# Redesigning a minibinder against Lsr2

The target was the Lsr2 protein from Actinomycetes.

Target sequence: MAQKVTVSLVDDLDGGQADETVDFALDGVSYQIDLSNENATELREALSSFLSSARRAGGRKKPGPKAGSSRSTSGPTSADREQNQAIREWARKRGLKVSDRGRIPADIVDQYHKAH

Starting binder sequence: SPYEERAMATLIARFIIELAKAKSIEEARRIYRRFLREVRRRLSPENAREAERIARDFYIMKVRKLIERAQ

Here is the predicted structure of the unmutated complex.
């Protein structure tokens, strides 16, 4: 009597059948996730949309003497710091509670962007 | 732990996919808050802080992009 053994990957997002394993890394930490072709495509497209934004943010000539690795090493930190400072100052003028350091509540970020 | 790392990868991937599809700041905020609840519930404090750092950067990029598109 023949025995048939079938091995199938389970999609980590929805529990359905996975078709591939996708590798990605963030800040030097690697992740693996098993996904259907549809979900793998969605993940890759989502990442691409954010990569395009990051590329646009570093699109000015960053190799100058000051840049010192403008992509992931220094650029986002400076721009994020300035934006966060502006959000905190705006929030304080409106009487909203916001710390001088750490996270800005997403609620406050949302209100800032609606006013601007 | 290997189980926690897989959970972290799953939560991050779902967040990125959902966030990319968000069409309003209100929707993006709901996705972000759901993610924060899940990582705090399912991950160690150390892994939750790392996941939160990652998510905050994506959230801010997305909100900025939504505002630029509205103009």
């Amino acid at each position: 009597m023949a025995q048939k053994v079938t091995v199938s990957l389970v999609d980590d997002l929805d529990g359905g059948q996975a078709d591939e394993t996708v590798d990605f890394a963030l800040d030097g930490v690697s992740y693996q996730i098993d996904l259907s072709n549809e979900n793998a495509t969605e993940l890759r497209e989502a990442l691409s949309s954010f990569l395009s934004s990051a590329r646009r943010a570093g699109g000015r000539k960053k190799p100058g003497p000051k840049a010192g690795s403008s992509r992931s090493t220094s650029g986002p930190t400076s721009a994020d710091r300035e934006q966060n400072q502006a959000i905190r100052e705006w929030a304080r003028k409106r009487g909203l509670k916001v710390s001088d350091r750490g996270r800005i509540p997403a609620d406050i970020v949302d209100q800032y962007h609606k006013a601007h | 732990s290997p189980y926690e790392e897989r959970a972290m990868a799953t939560l991050i991937a779902r967040f990125i996919i959902e966030l990319a599809k968000a069409k309003s700041i209100e929707e993006a905020r709901r996705i972000y808050r759901r993610f924060l609840r899940e990582v705090r519930r399912r991950l160690s404090p150390e892994n939750a802080r790392e996941a939160e750092r990652i998510a905050r950067d994506f959230y801010i990029m997305k909100v900025r992009k939504l505002i630029e598109r509205a103009q």

Every structure and binding outcome here was estimated by computation, and none was measured in the laboratory.

## Val63 to Glu

We began in the binder's third helix, changing Val63 to Glu, and the candidate scored about level with the starting design. Neither side chain kept a steady contact with the target, so the new charge apparently had nothing to attract or repel. The starting design remained the current lead.

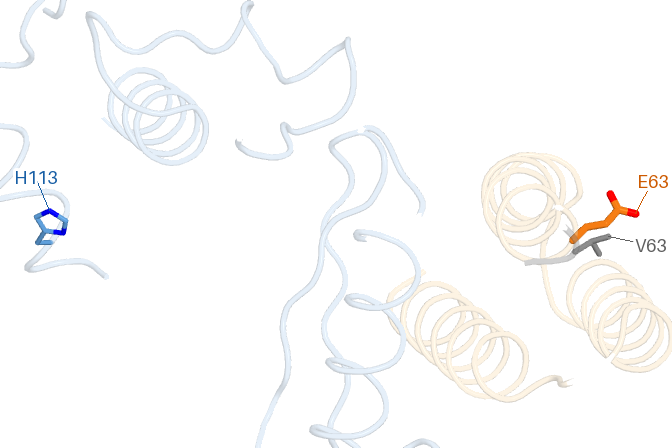
Binder Val63 to Glu, shown with target His113; in the close-ups the old side chain is gray, the new one orange and target residues blue. These views use one predicted model apiece and draw its polar contacts as dashes; some don't hold up in repeat predictions, and the text doesn't count them.

## Phe58 to Arg

On the same helix, replacing Phe58 with Arg was predicted to stabilize the complex. The phenylalanine had rested against target Leu26 and Phe50. Arginine kept that packing and added a salt bridge to target Asp27.

Why would a charged residue suit a hydrophobic patch? Arginine has a long hydrocarbon stem as well as a positive tip, so it could probably serve both kinds of neighbor. The pose also shifted: binder Ile16 reached target Leu26, while binder Ala20 and Lys62 left target Phe50. The salt bridge may therefore have been only part of the gain. This candidate became the current lead.

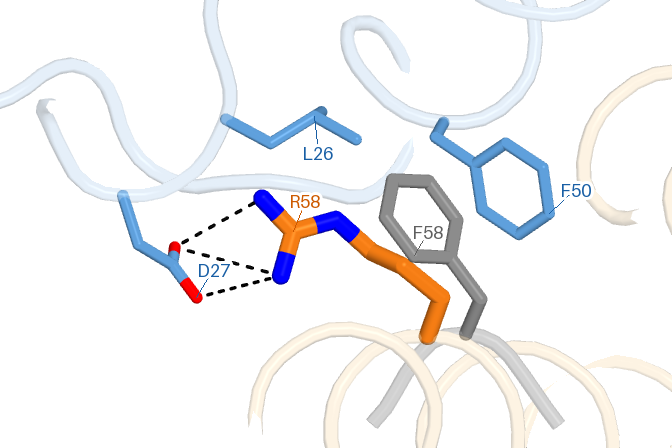
Binder Phe58 to Arg, with target Leu26, Asp27 and Phe50.

## Ala13 to Thr

Over in the binder's first helix, Ala13 to Thr underperformed the current lead in silico. Alanine had touched target Leu43, and threonine reached target Leu13 and Ile33 as well. Notice that extra contact did not help. Threonine may have crowded the site or placed its hydroxyl among greasy side chains, and its branched shape is less comfortable in a helix. We kept alanine.

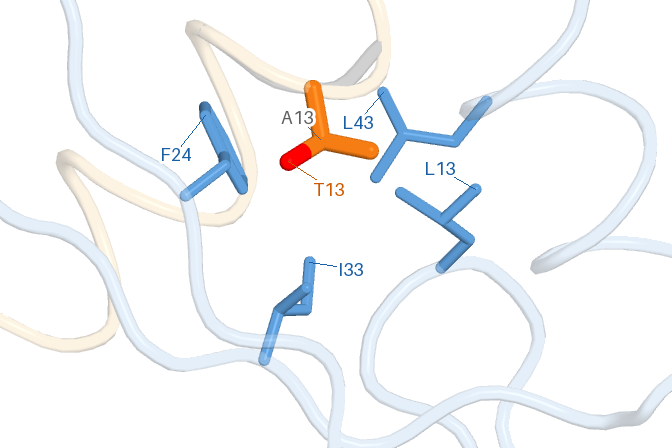
Binder Ala13 to Thr, overlaid on the new pose, with target Leu13, Phe24, Ile33 and Leu43.

## Arg6 to Tyr

Near the start of that helix, Arg6 to Tyr was predicted to be very harmful. Arginine had lain against target Asp12 and formed salt bridges with it and with target Asp34. Tyrosine still packed against Asp12 and hydrogen-bonded to it, but the salt bridges were gone. A neutral hydroxyl was seemingly a poor substitute for a positive charge between these acids, and Arg6 stayed.

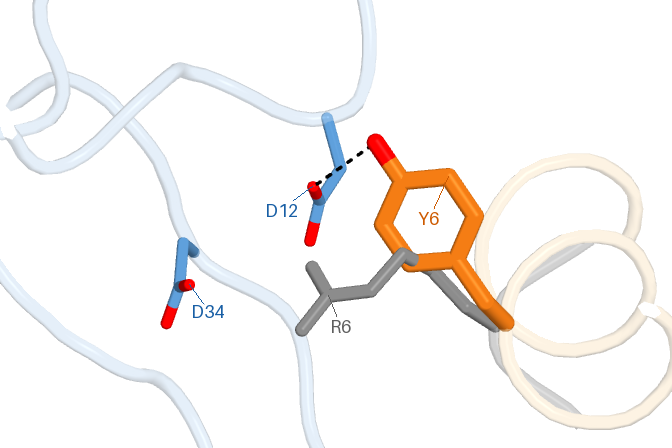
Binder Arg6 to Tyr, with target Asp12 and Asp34.

## Arg58 to Val

Back at binder position 58, a candidate changing Arg58 to Val scored far below the current lead. Valine held on to target Phe50 but reached neither Leu26 nor Asp27. Binder Ile16 also lost target Leu26, and the return of binder Ala20 and Lys62 to target Phe50 did not compensate.

Put the variants side by side, and a pattern suggests itself: phenylalanine spanned the hydrophobic patch, arginine spanned it and paired with the acid, and valine was too short for either job. We retained arginine.

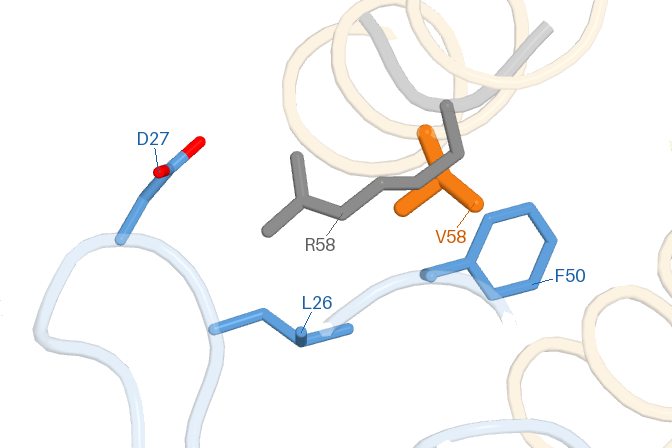
Binder Arg58 to Val, with target Leu26, Asp27 and Phe50.

## Glu50 to Phe

Replacing Glu50, in the binder's third helix, with Phe was predicted to destabilize the complex severely. The glutamate had only grazed target Val29, whereas the ring packed against both Val29 and Asp27. But the pose moved, and binder Arg58 lost its contact with target Leu26. Making room for the ring may have disturbed more valuable packing nearby. The current lead was unchanged.

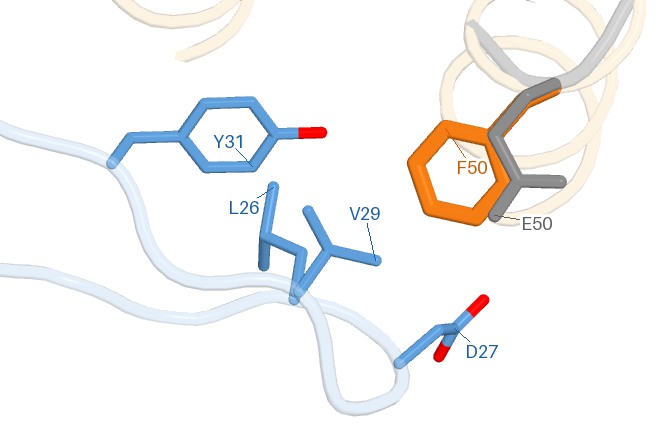
Binder Glu50 to Phe, overlaid on the new pose, with target Leu26, Asp27, Val29 and Tyr31.

## Met61 to Leu

Further along the third helix, Met61 to Leu scored below the current lead. Methionine had sat against the ring of target Phe50, while leucine merely brushed that residue and target Ala54. Both side chains are hydrophobic, so the difference probably lay in shape, with the longer, more flexible methionine reaching where leucine fell short. Met61 was kept.

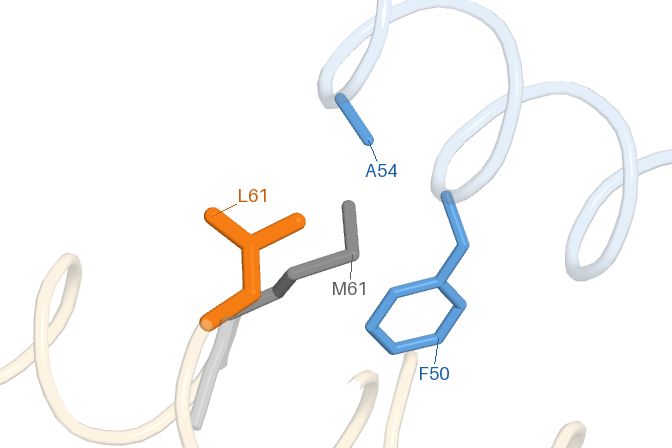
Binder Met61 to Leu, overlaid on the new pose, with target Phe50 and Ala54.

## Ala20 to Leu

In the first helix, the candidate changing Ala20 to Leu underperformed badly in silico. Alanine had nestled against Ala46 on the target's helix. With leucine, no reliable bound arrangement emerged, so we had no new contacts to inspect. Alanines facing each other let helices approach closely, and leucine plausibly did not fit the gap. We left the current lead alone.

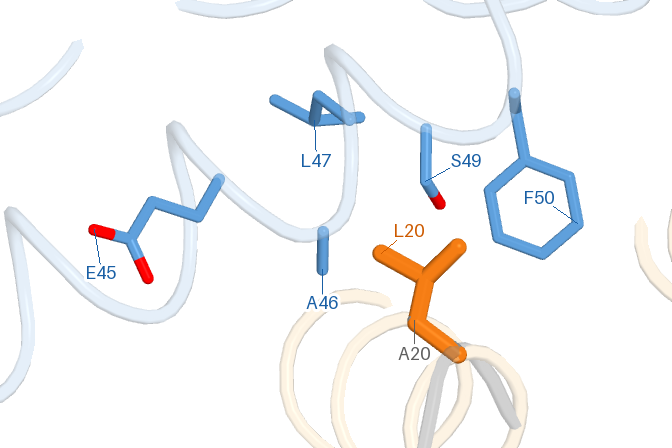
Binder Ala20 to Leu, laid onto the earlier pose, with target Glu45, Ala46, Leu47, Ser49 and Phe50.

## Ile54 to Phe

Changing Ile54 to Phe in the third helix was predicted to weaken the complex greatly. Isoleucine had fitted against target Leu26 and Val29, and phenylalanine kept only Leu26. The effect spread, as binder Ile16 and Arg58 both lost target Leu26. Binder Asp57 did move away from the like charge of target Asp27, but that was not enough. The bulky ring seemed to displace its neighbors, and we discarded the replacement.

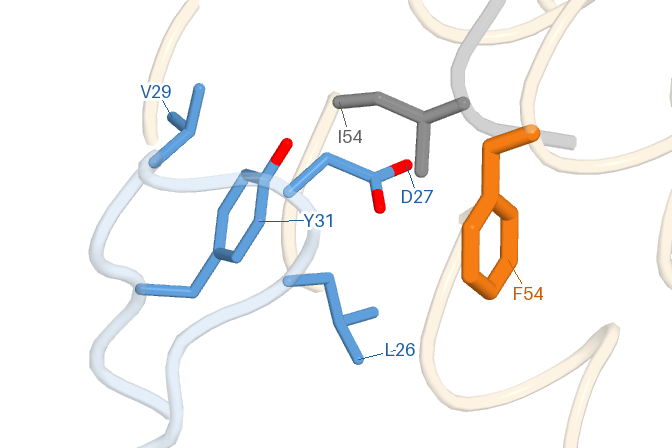
Binder Ile54 to Phe, with target Leu26, Asp27, Val29 and Tyr31.

## Ile17 to Pro

With Ile17 changed to Pro in the first helix, the candidate fell far below the current lead. Isoleucine had packed against target Glu42 and Leu43, and the proline variant could not be placed on the target with confidence. Proline lacks the backbone hydrogen that a helix needs for its hydrogen bonding, so it may have bent this helix as well as removing useful packing. Ile17 stayed.

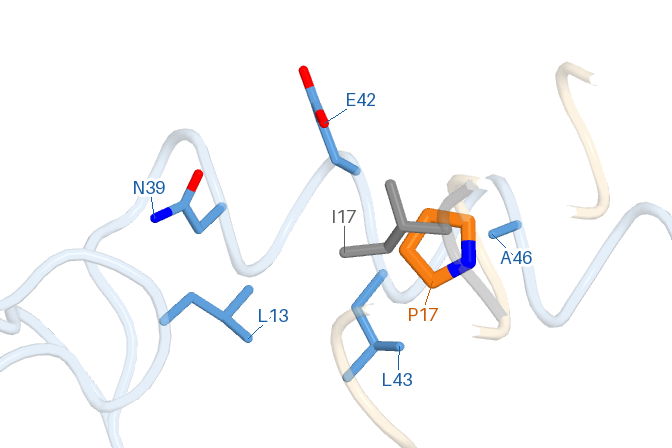
Binder Ile17 to Pro, laid onto the earlier pose, with target Leu13, Asn39, Glu42, Leu43 and Ala46.

## Met8 to Glu

Earlier in that helix, Met8 to Glu outperformed the current lead in silico. Methionine had simply leaned on target Tyr31. Glutamate preserved that contact and added a hydrogen bond to the same residue. Tyrosine offers a ring to pack against and a hydroxyl to bond with, and glutamate seemed able to use both. This candidate, carrying Glu8 and Arg58, became the current lead.

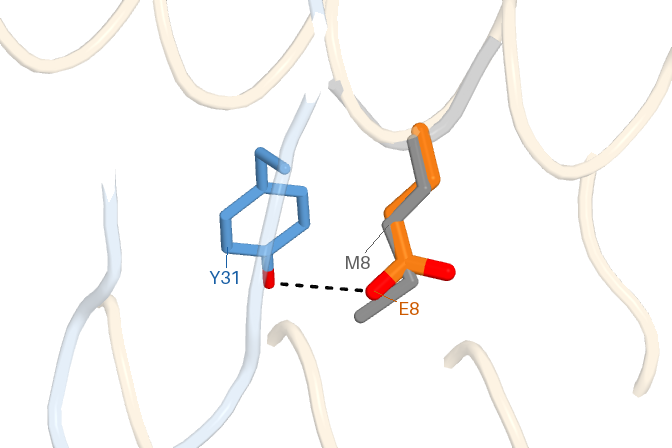
Binder Met8 to Glu, overlaid on the new pose, with target Tyr31.

## Lys65 to Met

Toward the end of the third helix, Lys65 to Met was predicted to be harmless, though no improvement. Lysine had hydrogen-bonded to the backbone of target Ser49, and methionine instead packed against target Phe50. One kind of contact was apparently traded for another of similar worth. The current lead kept its lysine.

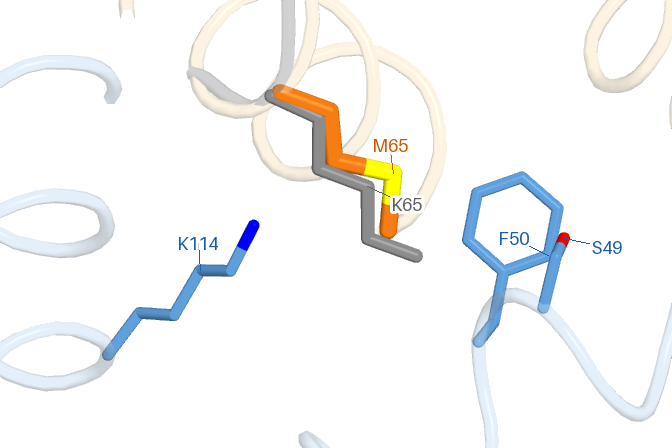
Binder Lys65 to Met, overlaid on the new pose, with target Ser49, Phe50 and Lys114.

## Ala20 to Ser

Returning to the first helix, we changed Ala20 to Ser, and the candidate scored on a par with the current lead. Serine sat against target Ala46 just as alanine had. Recall how poorly leucine fared here: together, these results suggested that small size mattered more than polarity. With nothing gained, alanine remained.

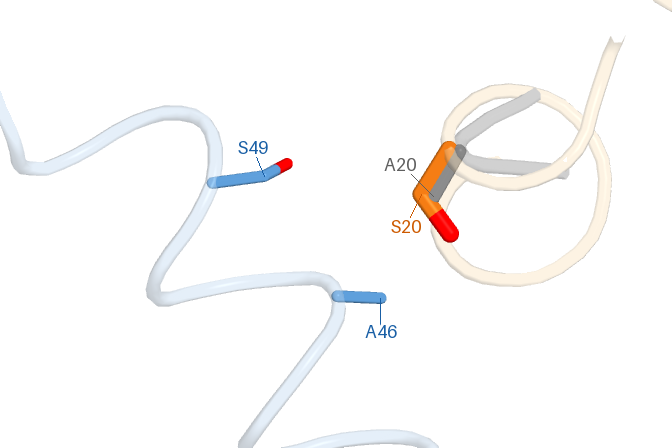
Binder Ala20 to Ser, overlaid on the new pose, with target Ala46 and Ser49.

## Ile54 to His

In the third helix, Ile54 to His was predicted to be strongly destabilizing. In the current lead, isoleucine touched target Leu26, Val29 and Tyr31. Histidine kept Val29 and met Asp27 but gave up Leu26 and Tyr31, while binder Glu50 lost target Val29. A hydrophobic ring and a more polar one had now both fared badly here, which pointed to a need for isoleucine's compact, branched shape. We kept it.

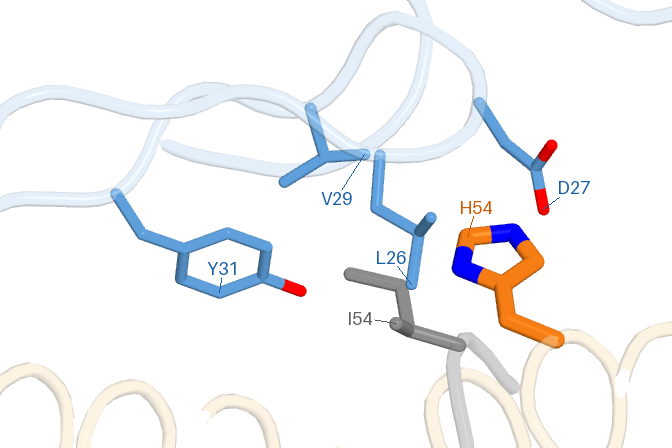
Binder Ile54 to His, with target Leu26, Asp27, Val29 and Tyr31.

## Ile12 to Val

Trimming Ile12 to Val in the first helix made no clear difference in silico. Both side chains packed against target Phe24 and Tyr31, so the extra carbon appeared dispensable. A salt bridge also formed between binder Arg53 and target Asp27, without any net benefit. The replacement was not carried forward.

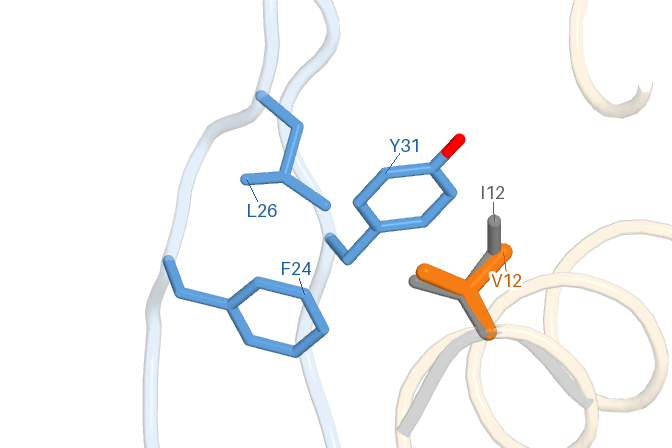
Binder Ile12 to Val, with target Phe24, Leu26 and Tyr31.

## Glu4 to Ala

In the loop before the binder's first helix, Glu4 to Ala was predicted to be helpful. Glutamate had made no lasting contact with the target. Alanine packed against target Tyr31, and its backbone hydrogen-bonded to the backbone of target Ser30. Next door, binder Tyr3 gained packing against target Asp23 and Ser30, along with a hydrogen bond to Asp23.

Much of that did not involve the alanine side chain at all. Removing a long, charged group probably let the whole segment settle along the target's strand. This candidate became the current lead.

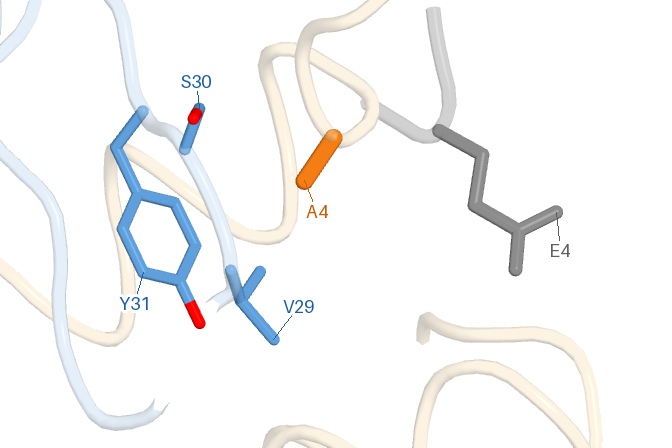
Binder Glu4 to Ala, overlaid on the new pose, with target Val29, Ser30 and Tyr31.

## The resulting design

The best design overall combined Phe58 to Arg, Met8 to Glu and Glu4 to Ala. It scored far above the starting binder, and its interface was predicted with confidence.

Final binder sequence: SPYAERAEATLIARFIIELAKAKSIEEARRIYRRFLREVRRRLSPENAREAERIARDRYIMKVRKLIERAQ

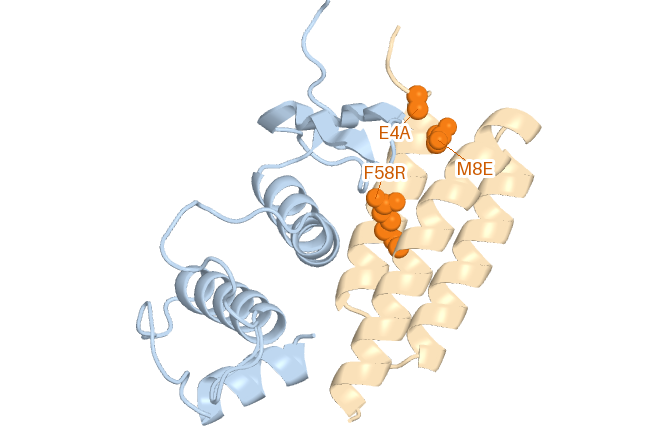
The whole final complex, with the target in pale blue, the binder in pale orange and the side chains that differ from the start as orange spheres.

## What this target wants from a binder

So what did the predictions favor? At the center, they favored closely fitted hydrophobic side chains: binder Ile54 against target Leu26, Val29 and Tyr31, the long Met61 against target Phe50, and Ile or Val at binder position 12 against target Phe24 and Tyr31. Binder Ile16, Ile17 and Leu19 also lay against the target's helix, though only Ile17 was tested. Facing that helix, small residues were preferred, with Ala at binder position 13 and Ala or Ser at 20.

Around this center, the predictions favored long side chains that both packed and made polar bonds. Binder Arg6 paired with target Asp12 and Asp34, binder Arg58 with target Asp27, and binder Glu8 with target Tyr31. Alanine at binder position 4 appeared to let the backbone and neighboring Tyr3 engage the target's strands.

They disfavored rings at binder positions 50 and 54, larger residues at 13 and 20, shorter ones at 58 and 61, proline at 17, and loss of the positive charge at 6. Added contact was no guarantee of stronger predicted binding, especially when it cost the binder its packing against target Leu26.